Design review of a nanobody against IQGAP1

The site on IQGAP1, a Ras GTPase-activating-like protein, posed a mixed chemical problem. Its helices and loops offered methionines, alanines, aromatic rings and exposed backbone among charged side chains, so a binder had to cover greasy surface while satisfying the polar groups around it. All structures and effects on binding described here came from computation, not experiment.

Target sequence: MCCLFELLGLAAVTRINAAIRMGNSEKTMAEMMNPEAQLPEVYAFAADLYQKELATLQQQSHDGNLTHLELSVAVEMFSSVALINRALDSGDVSTVWKQ

Starting nanobody: QVQLVESGGGLVQPGGSLRLSCAASGFTSSIKYMAWFRQAPGKEREGVSWLHTDGGYTTYVDSVKDRFTISRHNANNTVYLQMNMLKPEDTAIYYCAASTSEAVSTKAEEYDYWGQGTQVTVSS

In silico complex, binder last:
Amino acid sequence: MCCLFELLGLAAVTRINAAIRMGNSEKTMAEMMNPEAQLPEVYAFAADLYQKELATLQQQSHDGNLTHLELSVAVEMFSSVALINRALDSGDVSTVWKQ
Amino acid sequence: QVQLVESGGGLVQPGGSLRLSCAASGFTSSIKYMAWFRQAPGKEREGVSWLHTDGGYTTYVDSVKDRFTISRHNANNTVYLQMNMLKPEDTAIYYCAASTSEAVSTKAEEYDYWGQGTQVTVSS
């Protein structure tokens, strides 16, 4: 039924959802940075973007919780947006091409 | 080039506390993450705590959460690890590490710079 990855991921997903619900970007970043979360690449400079956009997705979710898959897809998308925005602001286009 | 020097290790009884320091020098403005790793005898090096230098965001491996605190002194490039309620299983060589990557780096192979380590022994 449940594998080791799912057990470790369930606890991390629960903590991430709780942090998003609190509205504290610092706590949300801390839980997303946790290696047990097993998310796509996370960028700490984008902490406010993650909190804002994940909170919106969480509010739109059926039971108020994002699954690990939903978090992973969203994080990948928002990380790409964050990298593009920073590259445009700084003029460094090398990071944009990695998307 | 970045140089990292740890200090503050030692022998302590279970339930005790230690504060580790990691002083960074050299091209420190390029550092985006600082972290503590540890290696017990016969085990692989494992992550303990991570800090994003610009934003101050921190995270911890679950086994040390609520007992250890990573922090940074505002006036210099020194990172601390306050270790409370120490257990024998915390016995290890503790390493300070630094990364210049913008992506969150939690695995040891993602860290570019390492200190020489400081021994922490928790024993009665």
């Amino acid at each position: 039924m449940c594998c080791l990855f799912e057990l470790l991921g369930l606890a991390a997903v629960t903590r991430i959802n709780a942090a998003i619900r609190m509205g504290n970007s610092e706590k949300t970043m801390a839980e997303m940075m946790n290696p047990e979360a097993q998310l796509p690449e996370v960028y700490a400079f984008a902490a406010d973007l993650y909190q804002k956009e994940l909170a919106t997705l969480q509010q739109q979710s059926h039971d108020g919780n994002l699954t690990h898959l939903e978090l992973s897809v969203a994080v990948e998308m928002f990380s790409s947006v964050a990298l593009i925005n920073r590259a445009l602001d700084s003029g460094d286009v090398s990071t944009v091409w990695k998307q | 080039q970045v140089q990292l020097v740890e200090s503050g290790g030692g022998l302590v009884q279970p339930g005790g506390s230690l504060r580790l320091s990691c002083a960074a020098s050299g091209f420190t403005s390029s550092i985006k993450y600082m972290a503590w790793f540890r290696q017990a005898p016969g085990k692989e090096r494992e992550g303990v705590s991570w800090l994003h230098t610009d934003g101050g965001y921190t995270t911890y491996v679950d086994s040390v959460k609520d007992r250890f605190t990573i922090s940074r002194h505002n006036a210099n490039n020194t990172v601390y690890l306050q270790m409370n309620m120490l257990k024998p299983e915390d016995t290890a060589i503790y390493y300070c590490a630094a990364s210049t990557s913008e992506a969150v780096s939690t695995k040891a192979e993602e860290y570019d710079y390492w200190g020489q380590g400081t021994q922490v022994t928790v024993s009665s």

Numbering runs sequentially along each chain, without an antibody scheme. Every mutation was in the binder. Each variant was built on and compared with the current lead, initially the starting nanobody, and was dropped unless it improved on it.

The first variant combined H52W and E102Y. In CDR2, His52 had rested on target Ala44, while Glu102 in CDR3 had touched target Tyr43 and formed a salt bridge with Arg86. The pair was predicted to make a far looser binder. No reliable pose emerged, and either crowding by tryptophan or removal of the acid could have been responsible.

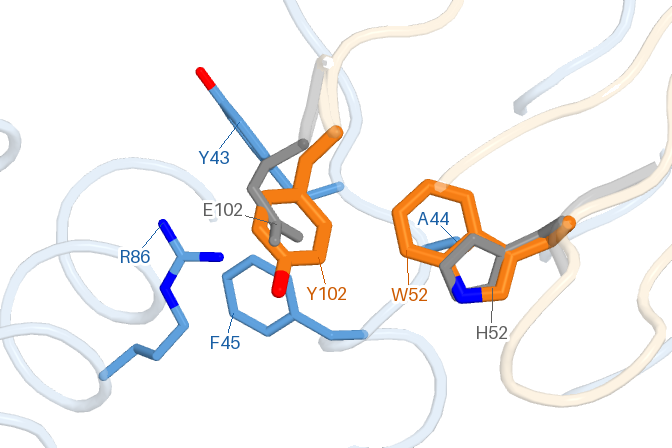
H52W and E102Y laid onto the earlier pose near target Tyr43, Ala44, Phe45 and Arg86, with old side chains gray, new ones orange and target residues blue. Each close-up shows one of several predicted models, with close polar atoms joined by dashes; some don't hold up in repeat predictions, and the text doesn't count them.

V104A shortened a CDR3 valine that lay against target Met33 and Val42 and shared a backbone hydrogen bond with Val42. My read of the prediction was a large loss in affinity. The complex could not be modelled with confidence, suggesting that alanine covered too little of this hydrophobic patch.

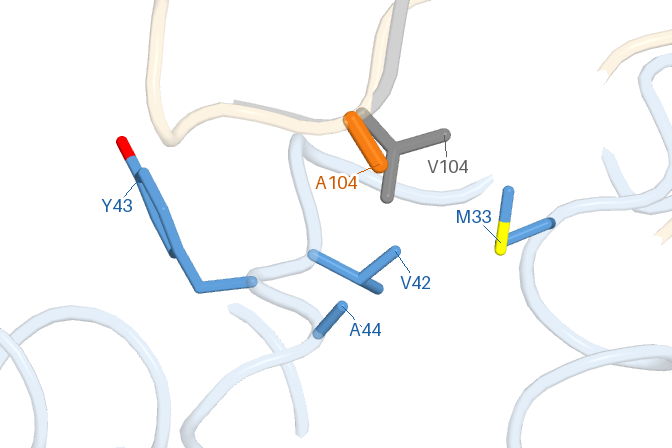
V104A beside target Met33 and Val42.

Y57F came with V104K, changing that same valine and a CDR2 tyrosine spread over target Glu26, Met29, Ala44 and Ala47. With both, engagement was expected to be severely impaired. The pose was uncertain. Placing a charge against hydrophobic residues seemed the likelier cost, though the mutations were not separated.

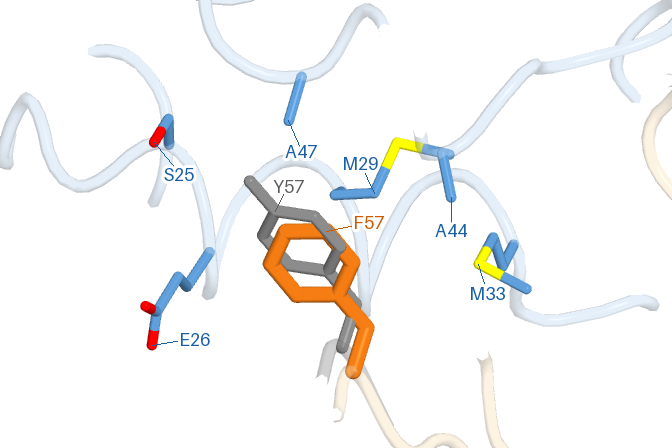
Y57F near target Glu26, Met29, Ala44 and Ala47.

E102S and V104A trimmed the residues that faced target Arg86 and Met33, respectively. The modelled binder was much looser. It had no dependable pose, but V104A had done that alone, so little could be learned about the serine.

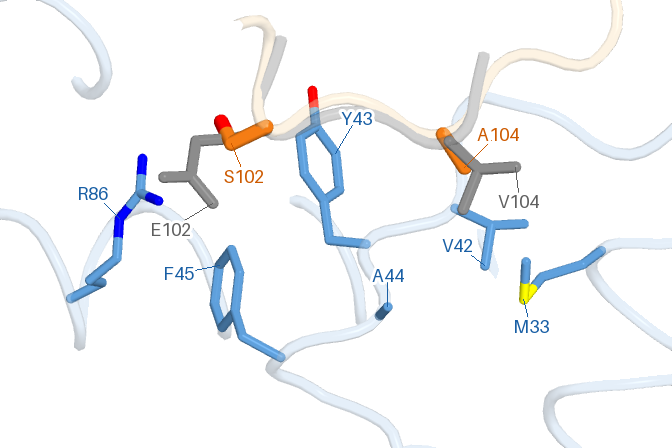
E102S and V104A laid onto the earlier pose near target Met33, Val42, Tyr43 and Arg86.

V104Y put an aromatic ring in place of the valine on target Met33 and Val42. The prediction pointed to a large gain in affinity, and this became the current lead. Tyr104 kept the valine's contacts and added a hydrogen bond to the Met33 backbone. Elsewhere, binder Tyr33 bonded to the backbone of target Ala44, and binder Glu102 reached target Phe45. The ring probably filled the patch while its hydroxyl anchored it.

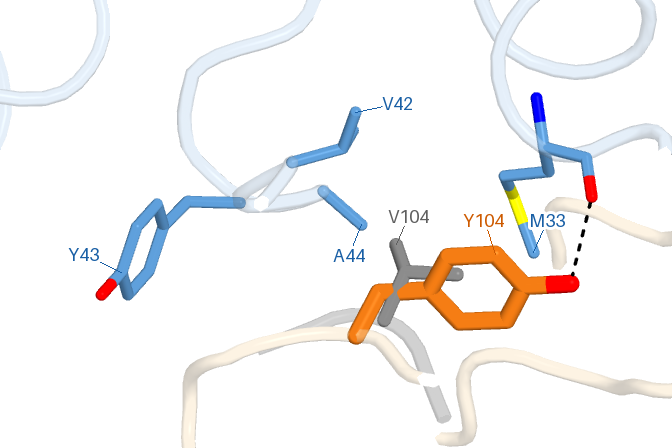
V104Y beside target Met33, Val42 and Tyr43.

Y57F and Y104F removed the hydroxyls from the tyrosines lying on target Met29 and Met33, respectively. Computed engagement was impaired. Phe57 retained its partners, whereas Phe104 lost the Met33 hydrogen bond and its side-chain contact with Val42. That suggested position 104 as the source, without proving it.

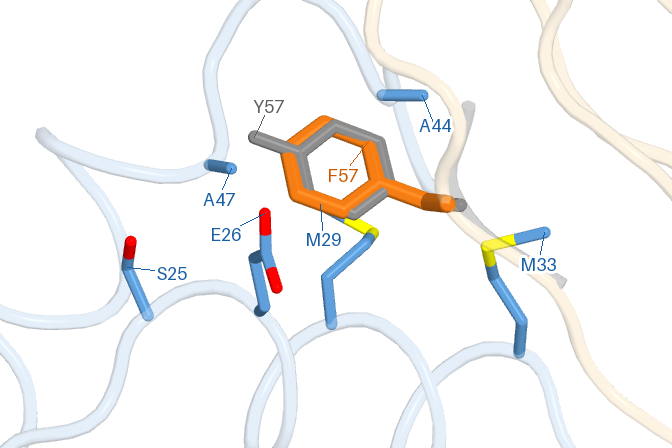
Y57F among target Glu26, Met29, Met33 and Ala44.

H52N and E110R changed the histidine on target Ala44 and a CDR3 glutamate with no steady target contact. Together they made a tighter predicted binder and were carried forward. Asn52 stayed on Ala44, Arg110 formed a salt bridge with target Glu41, and binder Thr59 gained a hydrogen bond to the backbone of target Asn34. The new charge pairing was a plausible cause, but neither mutation was tried alone.

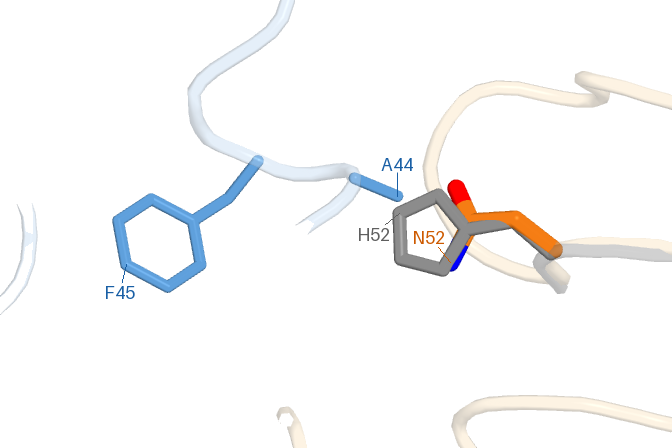
H52N next to target Ala44 and Phe45.

Y57L and Y104L replaced the rings over target Met29 and Met33 with branched aliphatic chains. I read the computed result as a steep loss in affinity. Leu57 touched only target Met29 and Ala30, and Leu104 kept its packing but lacked the Met33 hydrogen bond. Binder Asn52 also left target Ala44, and binder Thr59 left target Asn34. Leucine apparently could not span the surface that Tyr57 had covered.

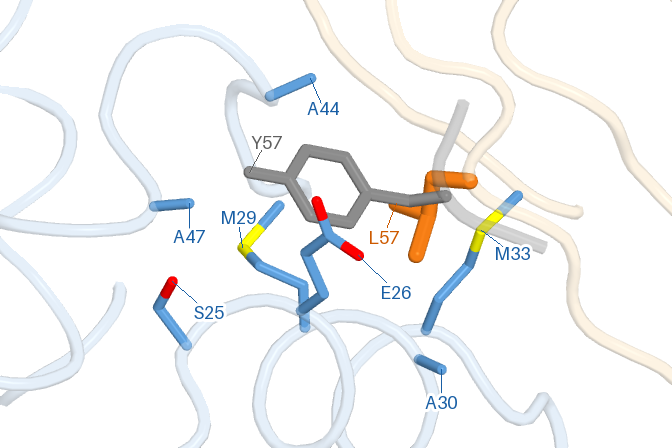
Y57L near target Glu26, Met29, Ala30 and Ala44.

Y33I and Y104F altered tyrosines that hydrogen-bonded to the target backbone at Ala44 and Met33, respectively. Engagement was predicted to suffer. Ile33, in CDR1, made no lasting contact, while Phe104 still packed on Met33 and Val42. Both hydroxyl bonds were gone, and either loss could have mattered.

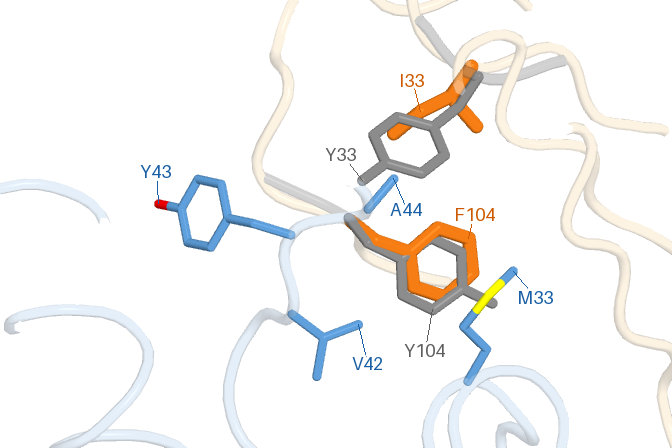
Y33I and Y104F near target Met33, Val42 and Ala44.

T59D was paired with E102Y. The CDR2 threonine had bonded to the backbone of target Ala30 and Asn34 and touched Met33, and the glutamate had bridged to target Arg86. The result was a far looser binder in the model. No credible pose remained, perhaps because one charge was pushed against backbone carbonyls while another was taken from its partner.

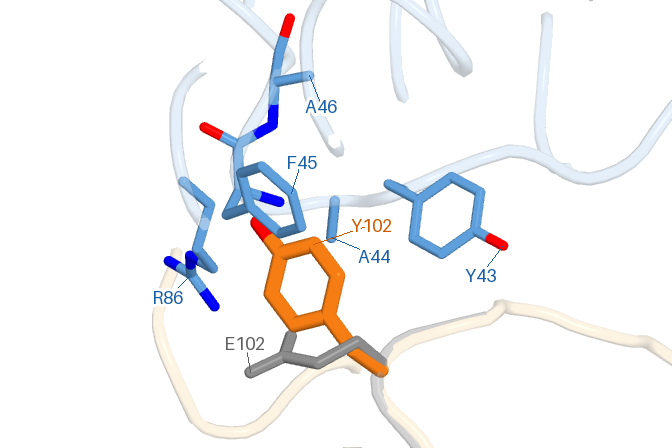
E102Y laid onto the earlier pose near target Tyr43, Phe45 and Arg86.

G55Y and T58F enlarged a CDR2 glycine with no steady contact and a threonine that only grazed target Ala30. The prediction indicated a gain in affinity, and both joined the current lead. Tyr55 settled on target Ala44 and Phe45, Phe58 merely brushed Ala30 and Met33, and binder Val61 met target Pro35. Binder Tyr33 let go of Ala44, and Thr59 lost its bond to Asn34. The new packing by Tyr55 may have outweighed those losses, although its share was not isolated.

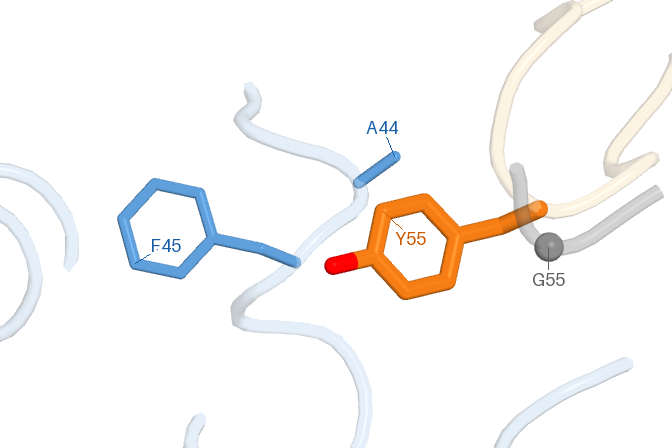
G55Y beside target Ala44 and Phe45.

F58D and R110V replaced that lightly touching phenylalanine and the arginine paired with target Glu41. Modelled engagement was weakened. Asp58 only skimmed target Ala30, Val110 reached nothing consistently, and binder Val61 slipped off target Pro35. Losing the salt bridge was a reasonable explanation, but the aspartate could have contributed.

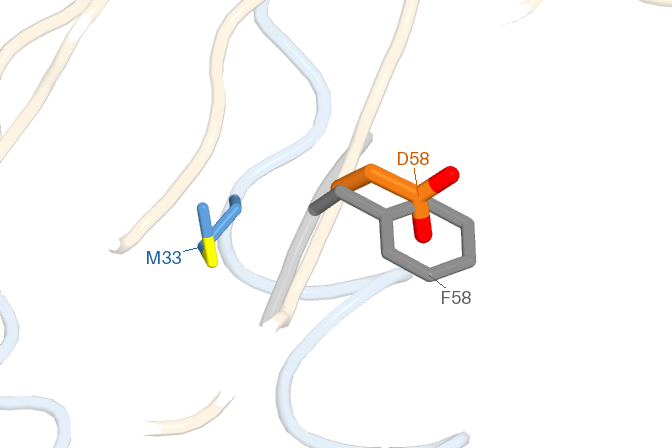
F58D near target Met33.

Y55D exchanged the ring on target Ala44 and Phe45 for an acid. It was predicted to loosen binding greatly, leaving no trustworthy pose. Since glycine had been tolerated here, a carboxylate beside a nonpolar surface probably did harm beyond the lost packing.

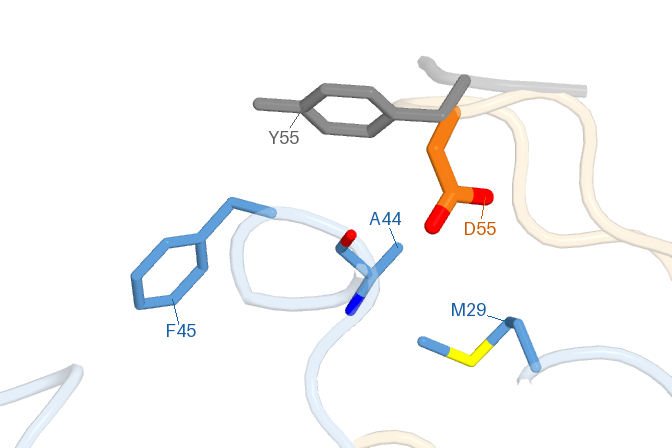
Y55D laid onto the earlier pose near target Met29, Ala44 and Phe45.

F58S and E102W changed the ring at the edge of target Ala30 and Met33 and the glutamate on target Tyr43 and Arg86. My read was a large predicted loss in affinity. The binder could not be placed confidently. Position 58 had previously accepted the small, polar threonine, which made the replacement of Glu102 the stronger suspect.

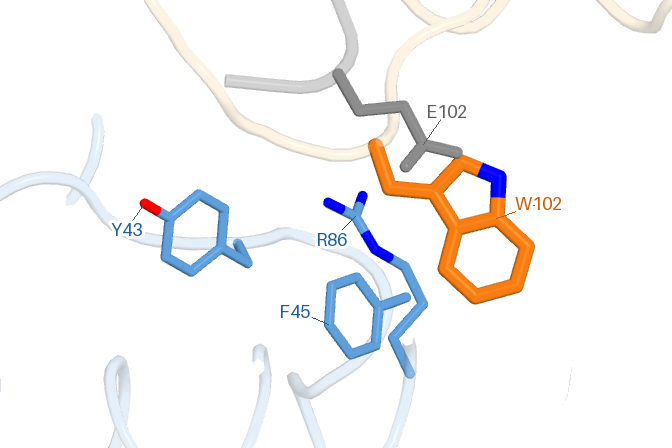
E102W near target Tyr43, Phe45 and Arg86.

T59L replaced the threonine that bonded to the backbone of target Ala30 and lay against Met33 and Asn34. Engagement was expected to be badly impaired, and no convincing pose was found. Leucine was bulkier and had no hydroxyl, so this spot appeared to need a small, neutral hydrogen-bond donor.

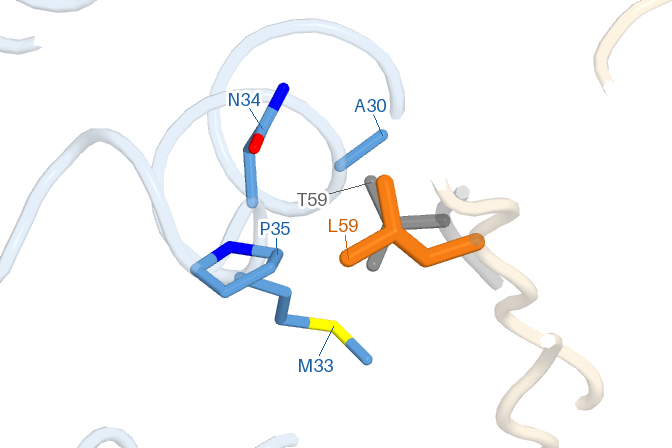
T59L among target Ala30, Met33, Asn34 and Pro35.

A103Y enlarged a CDR3 alanine tucked against target Glu41 and Tyr43. The computed binder was looser. Tyr103 touched only Glu41, and its neighbor Tyr104 lost the backbone hydrogen bond to target Val42. The ring probably pushed the two backbones out of register.

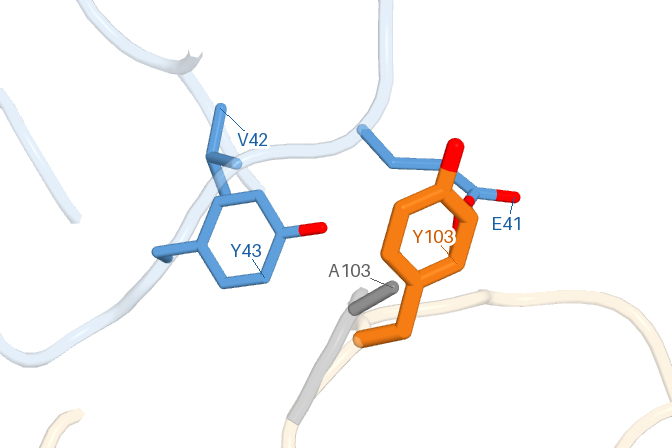
A103Y beside target Glu41, Val42 and Tyr43.

Y104D substituted an acid for the tyrosine that packed on and bonded to target Met33 and Val42. The prediction showed a major loss in affinity, with no settled pose. Aspartate offered neither a ring nor a donor, and nearby target Glu41 may have repelled it.

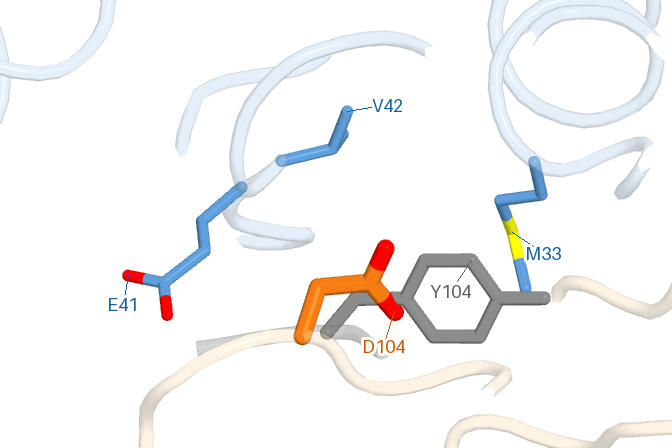
Y104D laid onto the earlier pose near target Met33, Glu41 and Val42.

Y55H and Y57M changed the tyrosine on target Ala44 and Phe45 and the one stretching across target Glu26, Met29, Met33, Ala44 and Ala47. Predicted engagement was greatly impaired. Yet His55 kept the same partners and Met57 lost only Met33, so the contacts did not explain the size of the drop.

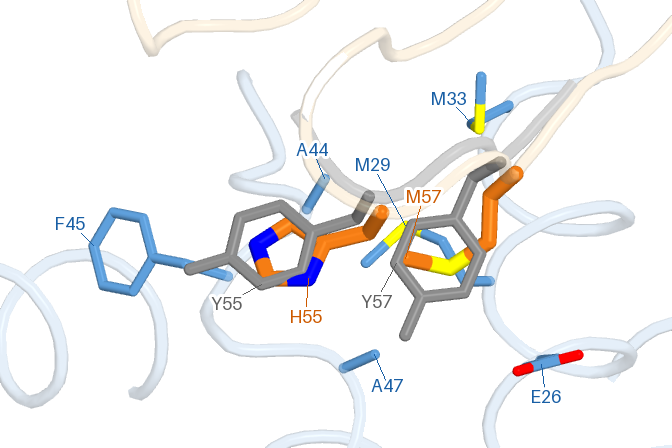
Y55H and Y57M near target Glu26, Met29, Met33, Ala44 and Phe45.

The best design carried H52N, G55Y, T58F, V104Y and E110R. It had a confidently modelled interface and was predicted to bind far better than the starting nanobody.

Final sequence: QVQLVESGGGLVQPGGSLRLSCAASGFTSSIKYMAWFRQAPGKEREGVSWLNTDYGYFTYVDSVKDRFTISRHNANNTVYLQMNMLKPEDTAIYYCAASTSEAYSTKAERYDYWGQGTQVTVSS

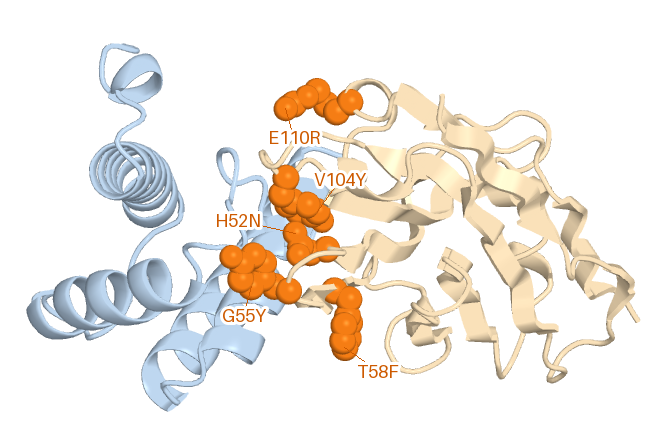
The whole final complex, with the target pale blue, the binder pale orange and the side chains that differ from the start as orange spheres.

For this target, the predictions favored tyrosines on the hydrophobic surface, most clearly at binder position 104, where the residue covered target Met33 and Val42 and bonded to their backbone. They also favored Tyr57 across target Met29 and Ala44, and Tyr55 on target Ala44 and Phe45, though both rested partly or wholly on paired mutations. Between these, they favored small residues: binder Thr59 to bond with target Ala30, and binder Ala103 to keep CDR3 close to target Val42.

Around the edge, the preferred design paired binder Glu102 with target Arg86 and binder Arg110 with target Glu41, although neither position was changed alone. Binder Asp62 and Lys65, paired with target Arg15 and Glu31, went untested. The predictions argued against acids at binder positions 55 and 104, alanine at 104 and added bulk at 59 or 103, and more tentatively against giving up the ring at 57 or the charge at 102.